How do you get a small helical protein to grip a surface that mixes aromatic rings, positively charged side chains and exposed backbone? That is the problem posed by this cysteine-rich site on a galaxin-like repeats domain-containing protein from Tylenchina. All structures and binding effects here are computed estimates, and only experiments could confirm them.

Target sequence: MYGIMCCGDEPSNQFEEICCENVPRRRKQSSSFIDRCCGNQTLAYDQTCCQGVVHNIPSGECCGKMAYARNSFNTLCCDEMLLTNVDPSLICCGKNAYDGGKREICCGGQVSLKELFDGCCNIYNTAEYQQYNTRTQICCDKPIERLGKTKCCYLKDAQGRFYPASYDSSSQCCTFPFLEITNKNENGTCT

Starting binder, 64 residues: MNVDFSAIPNLDHHEIGFLEQLLEEYQQTGDKEQFWEIFEEQAQYFKNPDARESVREVFREVIR

Predicted structure:
């Protein structure tokens, strides 16, 4: 039964109002019982609610607090960042748009030109990424300068998990099953 | 034998590097029991379970 009801501590006429987060709000049209709440505001049937923000877009898509029409071209939603006027061939790299790998690299949500950085190194045992120049650097546990014959060797930590370490393969050896870095023998060989 | 681990989605660079080193060691020793022991020991640390299972399937085909 509709009529006077409590909305929070206030009386509310349900013909004229909808209770949104304990605040009575006027319906967009009297006796429009299809109105809903968008946060503490009313939401009409021809509006879109995005994270508590009302938008005058019927049946819209949300990108964070922003809304856009479902058939929008040149619009891209990247991690709740609404990007407009973007070339439709671009795709998301974190909150940015990039060319999908043609001339750019996406590394940890950061976009760069491949002529500067053409590799993406996950810093070992973190959620961090660092773009690097594969022509001059190597990614073992992190990017380091490639000095001659630098390589990666996978060693065991105190918990028994394999982790990457760098070594100079011109003077050192990476061995299994002991998973250690040792110096080469006097004759330049590995045991 | 060559395995293209970069063709398996959701393997990170460190996982690929480890797998390549493990396979290279097997090619030198021929020790299947050591290979599988090391792989299964470390499989629990792979970030993506589907990628881990894909690698296991590949290794079942190439490690005889």
């Amino acid at each position: 039964m509709y009529g006077i009801m409590c909305c929070g501590d206030e009386p509310s006429n349900q013909f004229e109002e909808i209770c949104c987060e304990n605040v009575p709000r006027r319906r967009k049209q009297s006796s429009s019982f299809i109105d809903r709440c968008c946060g503490n505001q009313t939401l009409a049937y021809d509006q879109t609610c995005c994270q508590g923000v009302v938008h005058n877009i019927p049946s819209g898509e949300c990108c964070g607090k922003m809304a856009y029409a479902r058939n929008s071209f040149n619009t891209l939603c990247c991690d709740e960042m609404l990007l407009t006027n973007v070339d439709p061939s671009l795709i998301c790299c974190g909150k940015n748009a990039y060319d999908g790998g043609k001339r750019e690299i996406c590394c940890g949500g950061q976009v760069s030109l491949k002529e500067l950085f053409d590799g993406c190194c996950n810093i070992y045992n973190t959620a961090e990424y660092q773009q690097y120049n594969t022509r001059t650097q190597i990614c073992c546990d992190k990017p380091i300068e490639r000095l001659g014959k630098t390589k990666c060797c996978y060693l065991k930590d105190a918990q028994g998990r394999f982790y990457p370490a760098s070594y100079d393969s011109s003077s050192q050896c990476c061995t299994f099953p002991f998973l250690e870095i040792t110096n080469k023998n006097e004759n330049g060989t590995c045991t | 034998m060559n395995v293209d681990f970069s063709a398996i989605p959701n393997l990170d660079h460190h996982e690929i590097g480890f797998l390549e080193q493990l396979l290279e060691e097997y090619q030198q020793t021929g020790d299947k029991e050591q290979f599988w022991e090391i792989f299964e020991e470390q499989a629990q640390y792979f970030k993506n379970p589907d990628a881990r299972e894909s690698v296991r399937e590949v290794f079942r085909e190439v490690i005889r």

The binder meets the target mainly through its first two helices. Each round alters the baseline, meaning the best design so far, and is judged against it.

Round 1 makes two changes in the binder, Gly17→Asp in helix 1 and Gln42→Asn in helix 2. Gly17 just grazes the target's Tyr154, while Gln42 lies against target Phe162 and hydrogen-bonds to the backbone of Gly160 and Phe162. The predicted effect on binding is detrimental. No reliable bound arrangement emerges. Aspartate might crowd Tyr154, or the shorter asparagine might miss its backbone partners, but the two cannot be separated here.

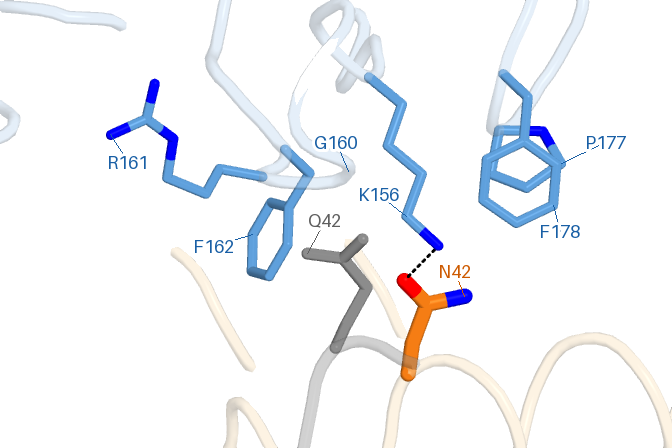
Gln42→Asn near target Gly160, Arg161 and Phe162, with the old side chain gray, the new one orange and target residues blue. These views use one predicted model apiece and draw its polar contacts as dashes; only those that persist from model to model count as bonds in the text.

Round 2 tries Glu41→Asp in helix 2, where the glutamate forms a salt bridge with target Lys156. The model says this leaves the interface about as strong as before. Aspartate keeps the bridge, and binder Ile38 picks up a contact with target Phe178. Lysine's flexibility probably accommodates the shorter acid. The baseline stays.

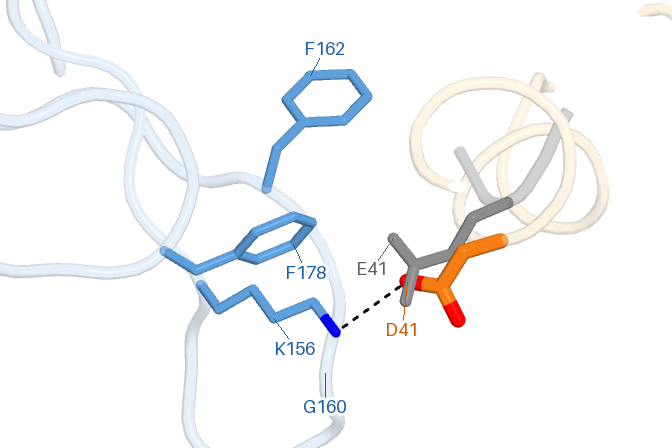
Glu41→Asp with target Lys156 and Phe162.

Round 3 is Gly17→Pro, at the glycine that brushes target Tyr154. This variant is predicted to be the weaker binder, and the model cannot place it with confidence. Proline adds bulk and lacks the backbone NH that a helix uses for hydrogen bonding, so either crowding or distortion could be responsible.

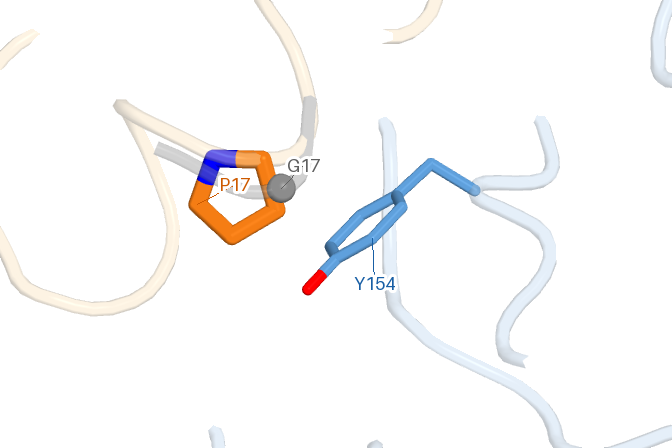
Gly17→Pro beside target Tyr154.

Round 4 makes Phe18→Val in helix 1, replacing a ring that rests against target Tyr154 and Phe162. The result is likely a better binder, by the model's estimate. Valine touches the same two residues, so the contacts do not explain the gain, though phenylalanine may be too bulky to sit comfortably there. This becomes the baseline.

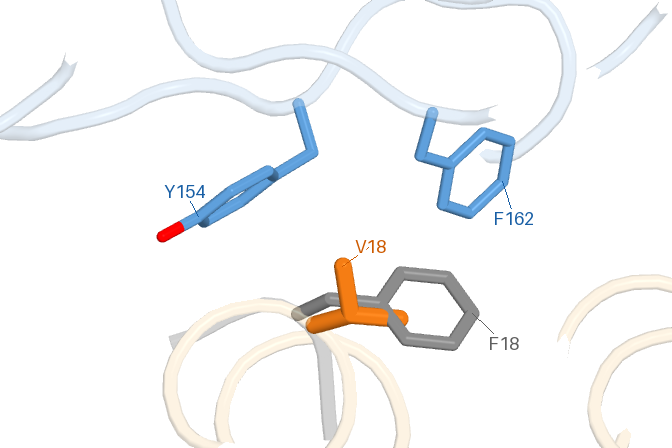
Phe18→Val with target Tyr154 and Phe162.

Round 5 tests Gly17→Ile, again where the binder only skims target Tyr154. Predicted binding is sharply diminished, and no dependable complex is found. Acidic, cyclic and hydrophobic replacements have now all lost out, the first alongside another change. The simplest inference is that the helix passes too close to Tyr154 to leave room for them.

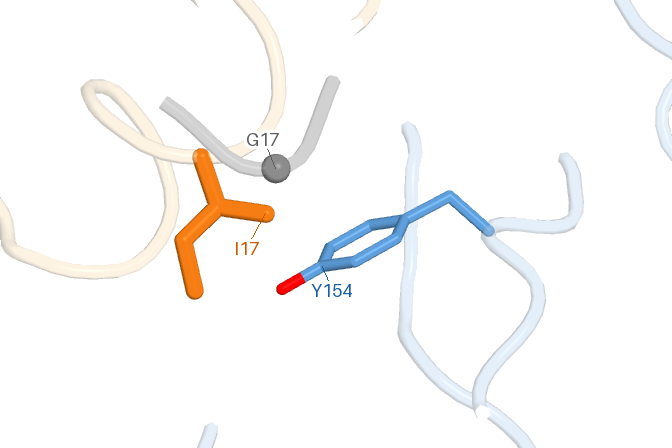
Gly17→Ile beside target Tyr154.

Round 6 is Val18→Gln, at the valine touching target Tyr154 and Phe162. When you put glutamine here, predicted affinity rises greatly. It keeps both contacts, and binder His14 now leans on target Asn122 and Tyr154 and hydrogen-bonds to the latter, although binder Gln42 loses its two backbone hydrogen bonds. A slender, flexible side chain may fit these rings better than phenylalanine or branched valine, letting helix 1 settle. Gln18 joins the baseline.

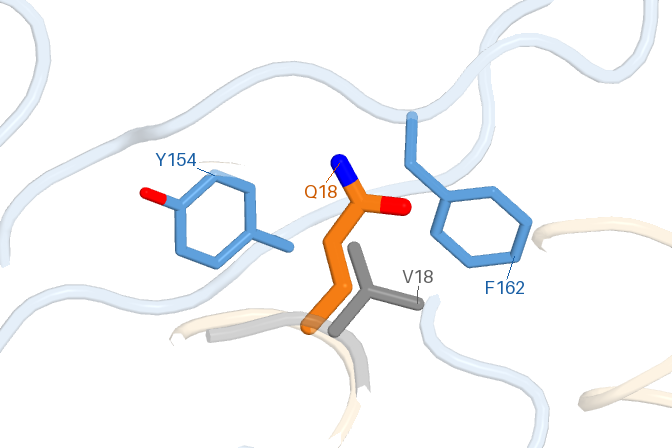
Val18→Gln with target Tyr154 and Phe162.

Round 7 makes Tyr45→Phe in helix 2. In the current baseline, the tyrosine lies along target Arg161 and hydrogen-bonds to the backbone of Gln159. The computed effect is neutral. Phenylalanine gives up that bond but contacts Gly160 as well as Arg161, suggesting that the ring matters more than its hydroxyl. The baseline keeps tyrosine.

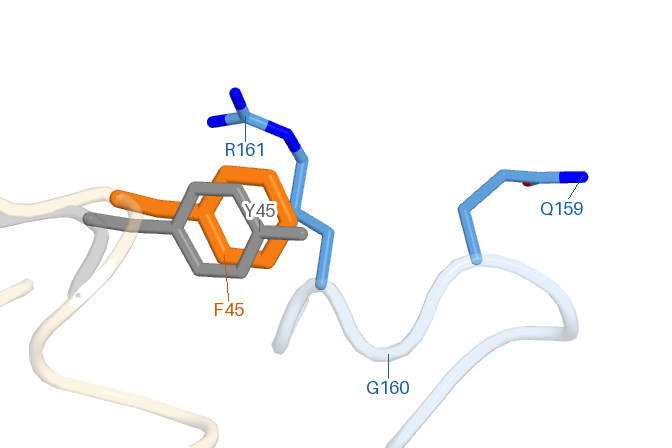
Tyr45→Phe with target Gln159, Gly160 and Arg161.

Round 8 reverses a charge with Glu37→Lys, at a helix 2 position that has no persistent target contact. According to the model, binding holds. Lysine finds no lasting partner either, which probably explains the indifference, and binder Ile38 slips off target Phe162 at no apparent cost. The change is not kept.

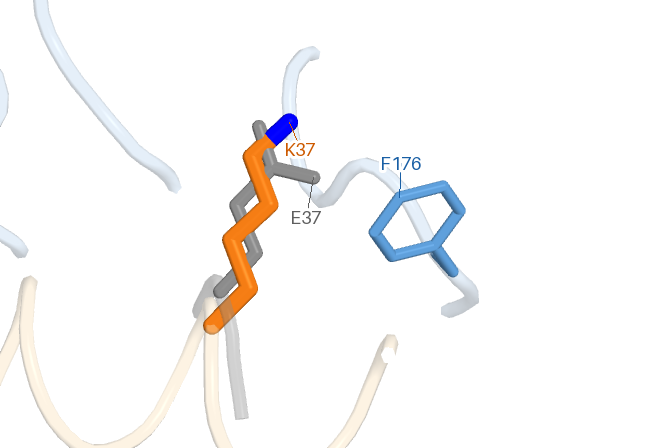
Glu37→Lys with target Phe176.

Round 9 pairs His14→Asn with Gln18→Met in helix 1. His14 touches target Asn122, Tyr124 and Tyr154, hydrogen-bonding to the Asn122 backbone and to Tyr154, while Gln18 meets Tyr154 and Phe162. The variant is predicted to be neither stronger nor weaker. Asn14 keeps its Tyr154 interactions and reaches Pro164 but lets go of Asn122 and Tyr124. Met18 retains both aromatic partners. Elsewhere, binder Gln42 regains its backbone bonds while a few packing contacts disappear. Methionine's similar shape fits the idea that position 18 wants a slender chain, though the changes could be offsetting each other. Neither is adopted.

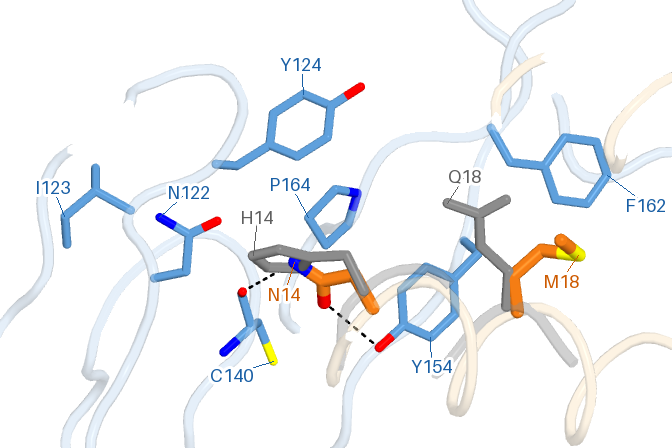
His14→Asn and Gln18→Met with target Asn122, Tyr124, Tyr154, Phe162 and Pro164.

Round 10 tries Glu41→Gln, removing the charge that pairs with target Lys156. The model puts it on par with the baseline, which stands. A hydrogen bond to Lys156 replaces the salt bridge, and the binder's contacts with target Thr175 and Phe162, from Glu25 and Ile38 respectively, lapse. Since aspartate is also tolerated, a polar partner for the lysine seems sufficient.

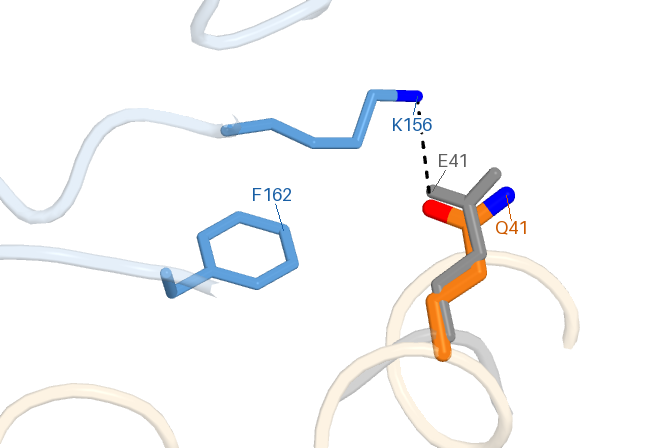
Glu41→Gln with target Lys156 and Phe162.

Round 11 combines His13→Gln in helix 1 with Tyr45→Phe. His13 rests against target Cys139, and Tyr45 contacts Arg161 and the Gln159 backbone. Predicted binding is enhanced. Gln13 hydrogen-bonds to the backbone of target Cys120 and Asn122, while Phe45 again lies against Gly160 and Arg161. The same Glu25 and Ile38 contacts lapse as in round 10. Because Tyr45→Phe alone was neutral on this baseline, the gain probably comes from Gln13, whose amide can both donate and accept hydrogen bonds along a strand. Both changes are carried forward.

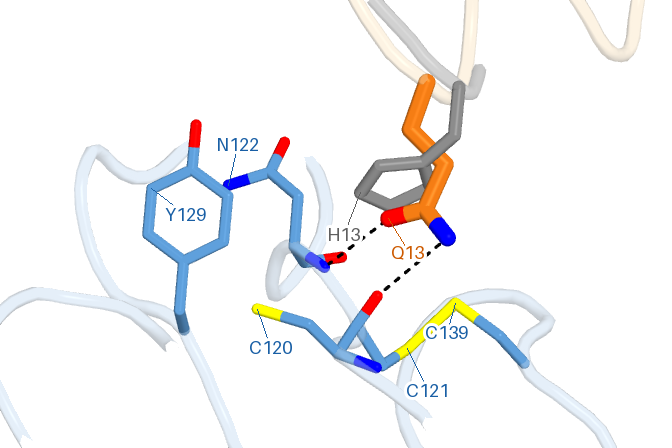
His13→Gln with target Cys120, Asn122 and Cys139.

Round 12 is Gln42→Met, at a glutamine that now simply sits against target Phe162. The predicted effect is strongly detrimental. Methionine keeps Phe162 and adds Phe178, and binder Glu41 gains packing against target Lys156, so the contacts do not account for the drop. Perhaps this spot near the target's backbone still needs a polar tip, even without steady hydrogen bonds.

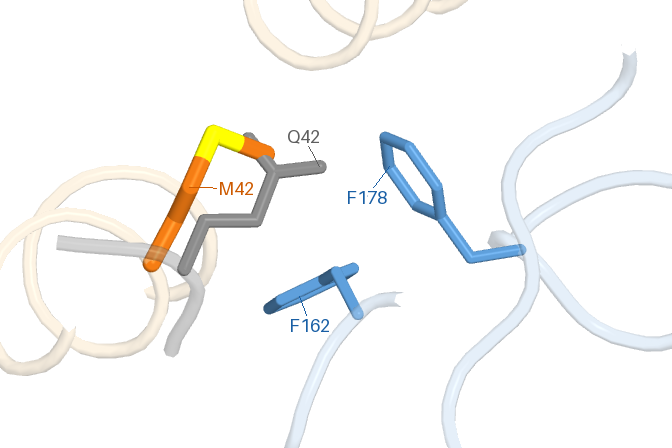
Gln42→Met with target Phe162 and Phe178.

Round 13 makes Glu25→Trp in helix 1, where glutamate lies against target Phe176 and Phe178. The model says the interface is about as strong as before. Tryptophan touches the same pair, so reaching those rings may matter more than charge or extra aromatic surface. Glu25 stays.

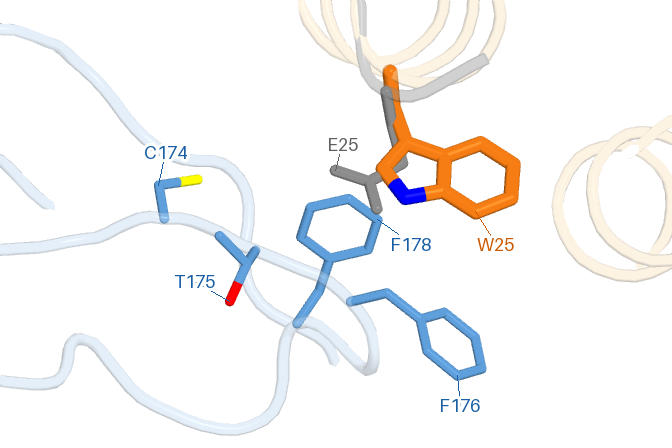
Glu25→Trp with target Phe176 and Phe178.

Round 14 joins Ile38→Gln to Gln42→Met in helix 2. Ile38 contacts target Phe176 and Phe178, and Gln42 contacts Phe162. This variant is predicted to be much the weaker binder. Gln38 retains only Phe178, while Met42 stays against Phe162. The methionine already caused a large drop by itself, so all we learn about Gln38 is that it offers no rescue.

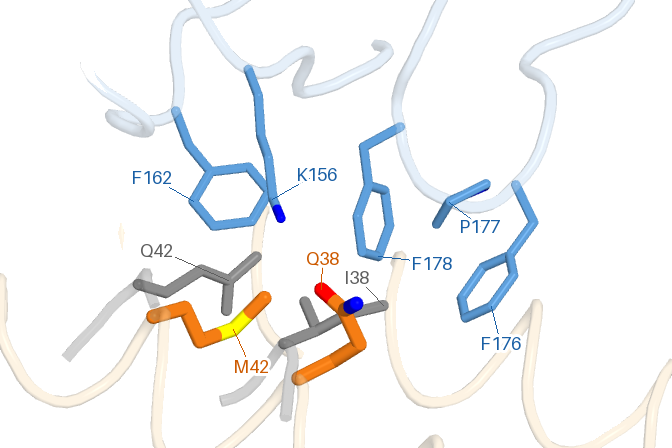
Ile38→Gln and Gln42→Met with target Phe162, Phe176 and Phe178.

Round 15 introduces Glu25→Leu and Phe45→Leu. Glu25 meets target Phe176 and Phe178, while Phe45 covers Gly160 and Arg161. The model expects a far poorer binder and gives no trustworthy placement for it. Leucine may lack the reach needed at 25, or the flat face that suits arginine at 45, but neither change is tested alone.

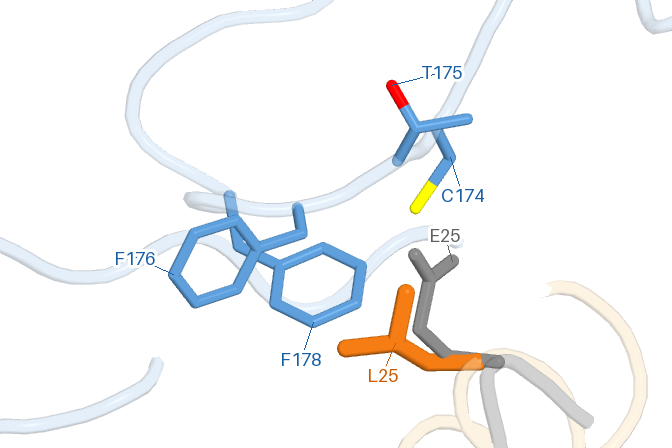
Glu25→Leu, with the variant laid onto the earlier design's pose, near target Phe176 and Phe178.

Round 16 trims helix 3 with Ile63→Ala, at a residue with no sustained target contact. Predicted binding is preserved. Alanine makes no such contact either, as you would expect away from the interface, and the baseline is unchanged.

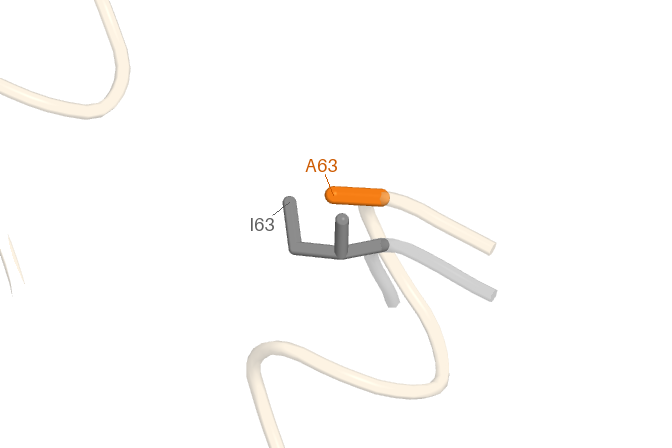
Ile63→Ala, with no target residue close enough to be drawn.

Round 17 tries Glu25→Asp, shortening the side chain that touches target Phe176 and Phe178. With aspartate in place, predicted affinity falls steeply. It reaches only Phe178, and binder Gln13 loses its hydrogen bond to the backbone of target Cys120. Length looks like the common thread: glutamate and tryptophan span both rings, while the variants with shorter aspartate or leucine fare badly.

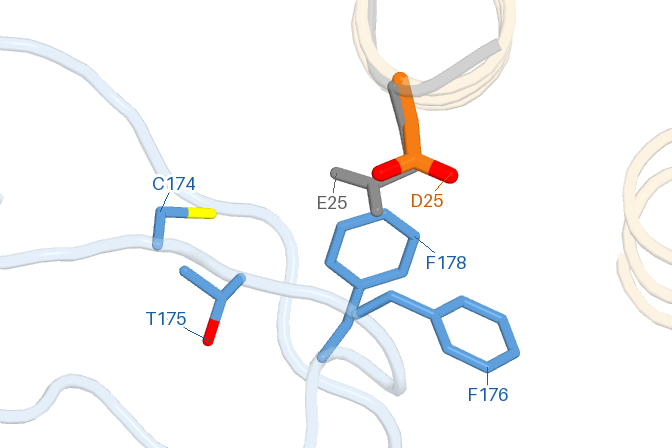
Glu25→Asp with target Phe176 and Phe178.

The best design overall is the one from round 11, which differs from the start by His13→Gln, Phe18→Gln and Tyr45→Phe. It is predicted to bind far better than the starting design, with a confidently modelled interface.

Final binder: MNVDFSAIPNLDQHEIGQLEQLLEEYQQTGDKEQFWEIFEEQAQFFKNPDARESVREVFREVIR

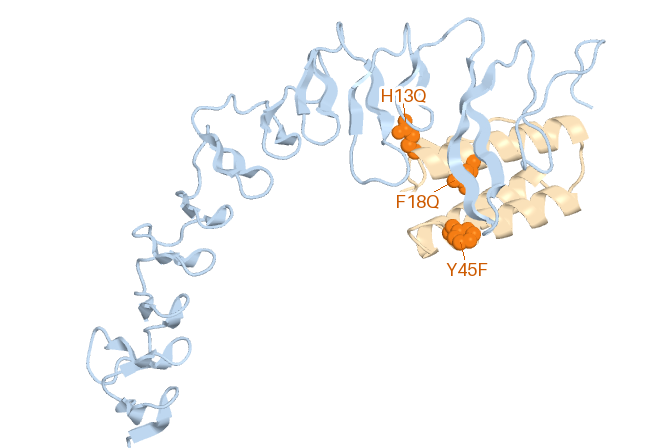
The whole final complex, with the target pale blue, the binder pale orange and the side chains that differ from the start as orange spheres.

So what does this target want? On binder helix 1, the predictions favor glutamine at 13 to bond with the backbone of target Cys120 and Asn122, glycine at 17 beside Tyr154, and a slender chain at 18, with glutamine the best supported. Position 25 appears to need enough length to reach both Phe176 and Phe178. Binder His14 and Gln21 also hydrogen-bond with target Tyr154, through its backbone in the case of Gln21, though neither is varied alone.

On binder helix 2, the predictions favor keeping an acid or amide at 41 for target Lys156, glutamine at 42 against Phe162, and an aromatic ring at 45 over Arg161. Binder Gln34 and Ile38 complete the contact with target Phe176, but their individual value is untested. The modelled results argue against bulk at 17, phenylalanine at 18, short side chains at 25 and methionine at 42. Although this site is rich in aromatic rings, adding hydrophobic surface to the binder is no dependable route to better predicted binding.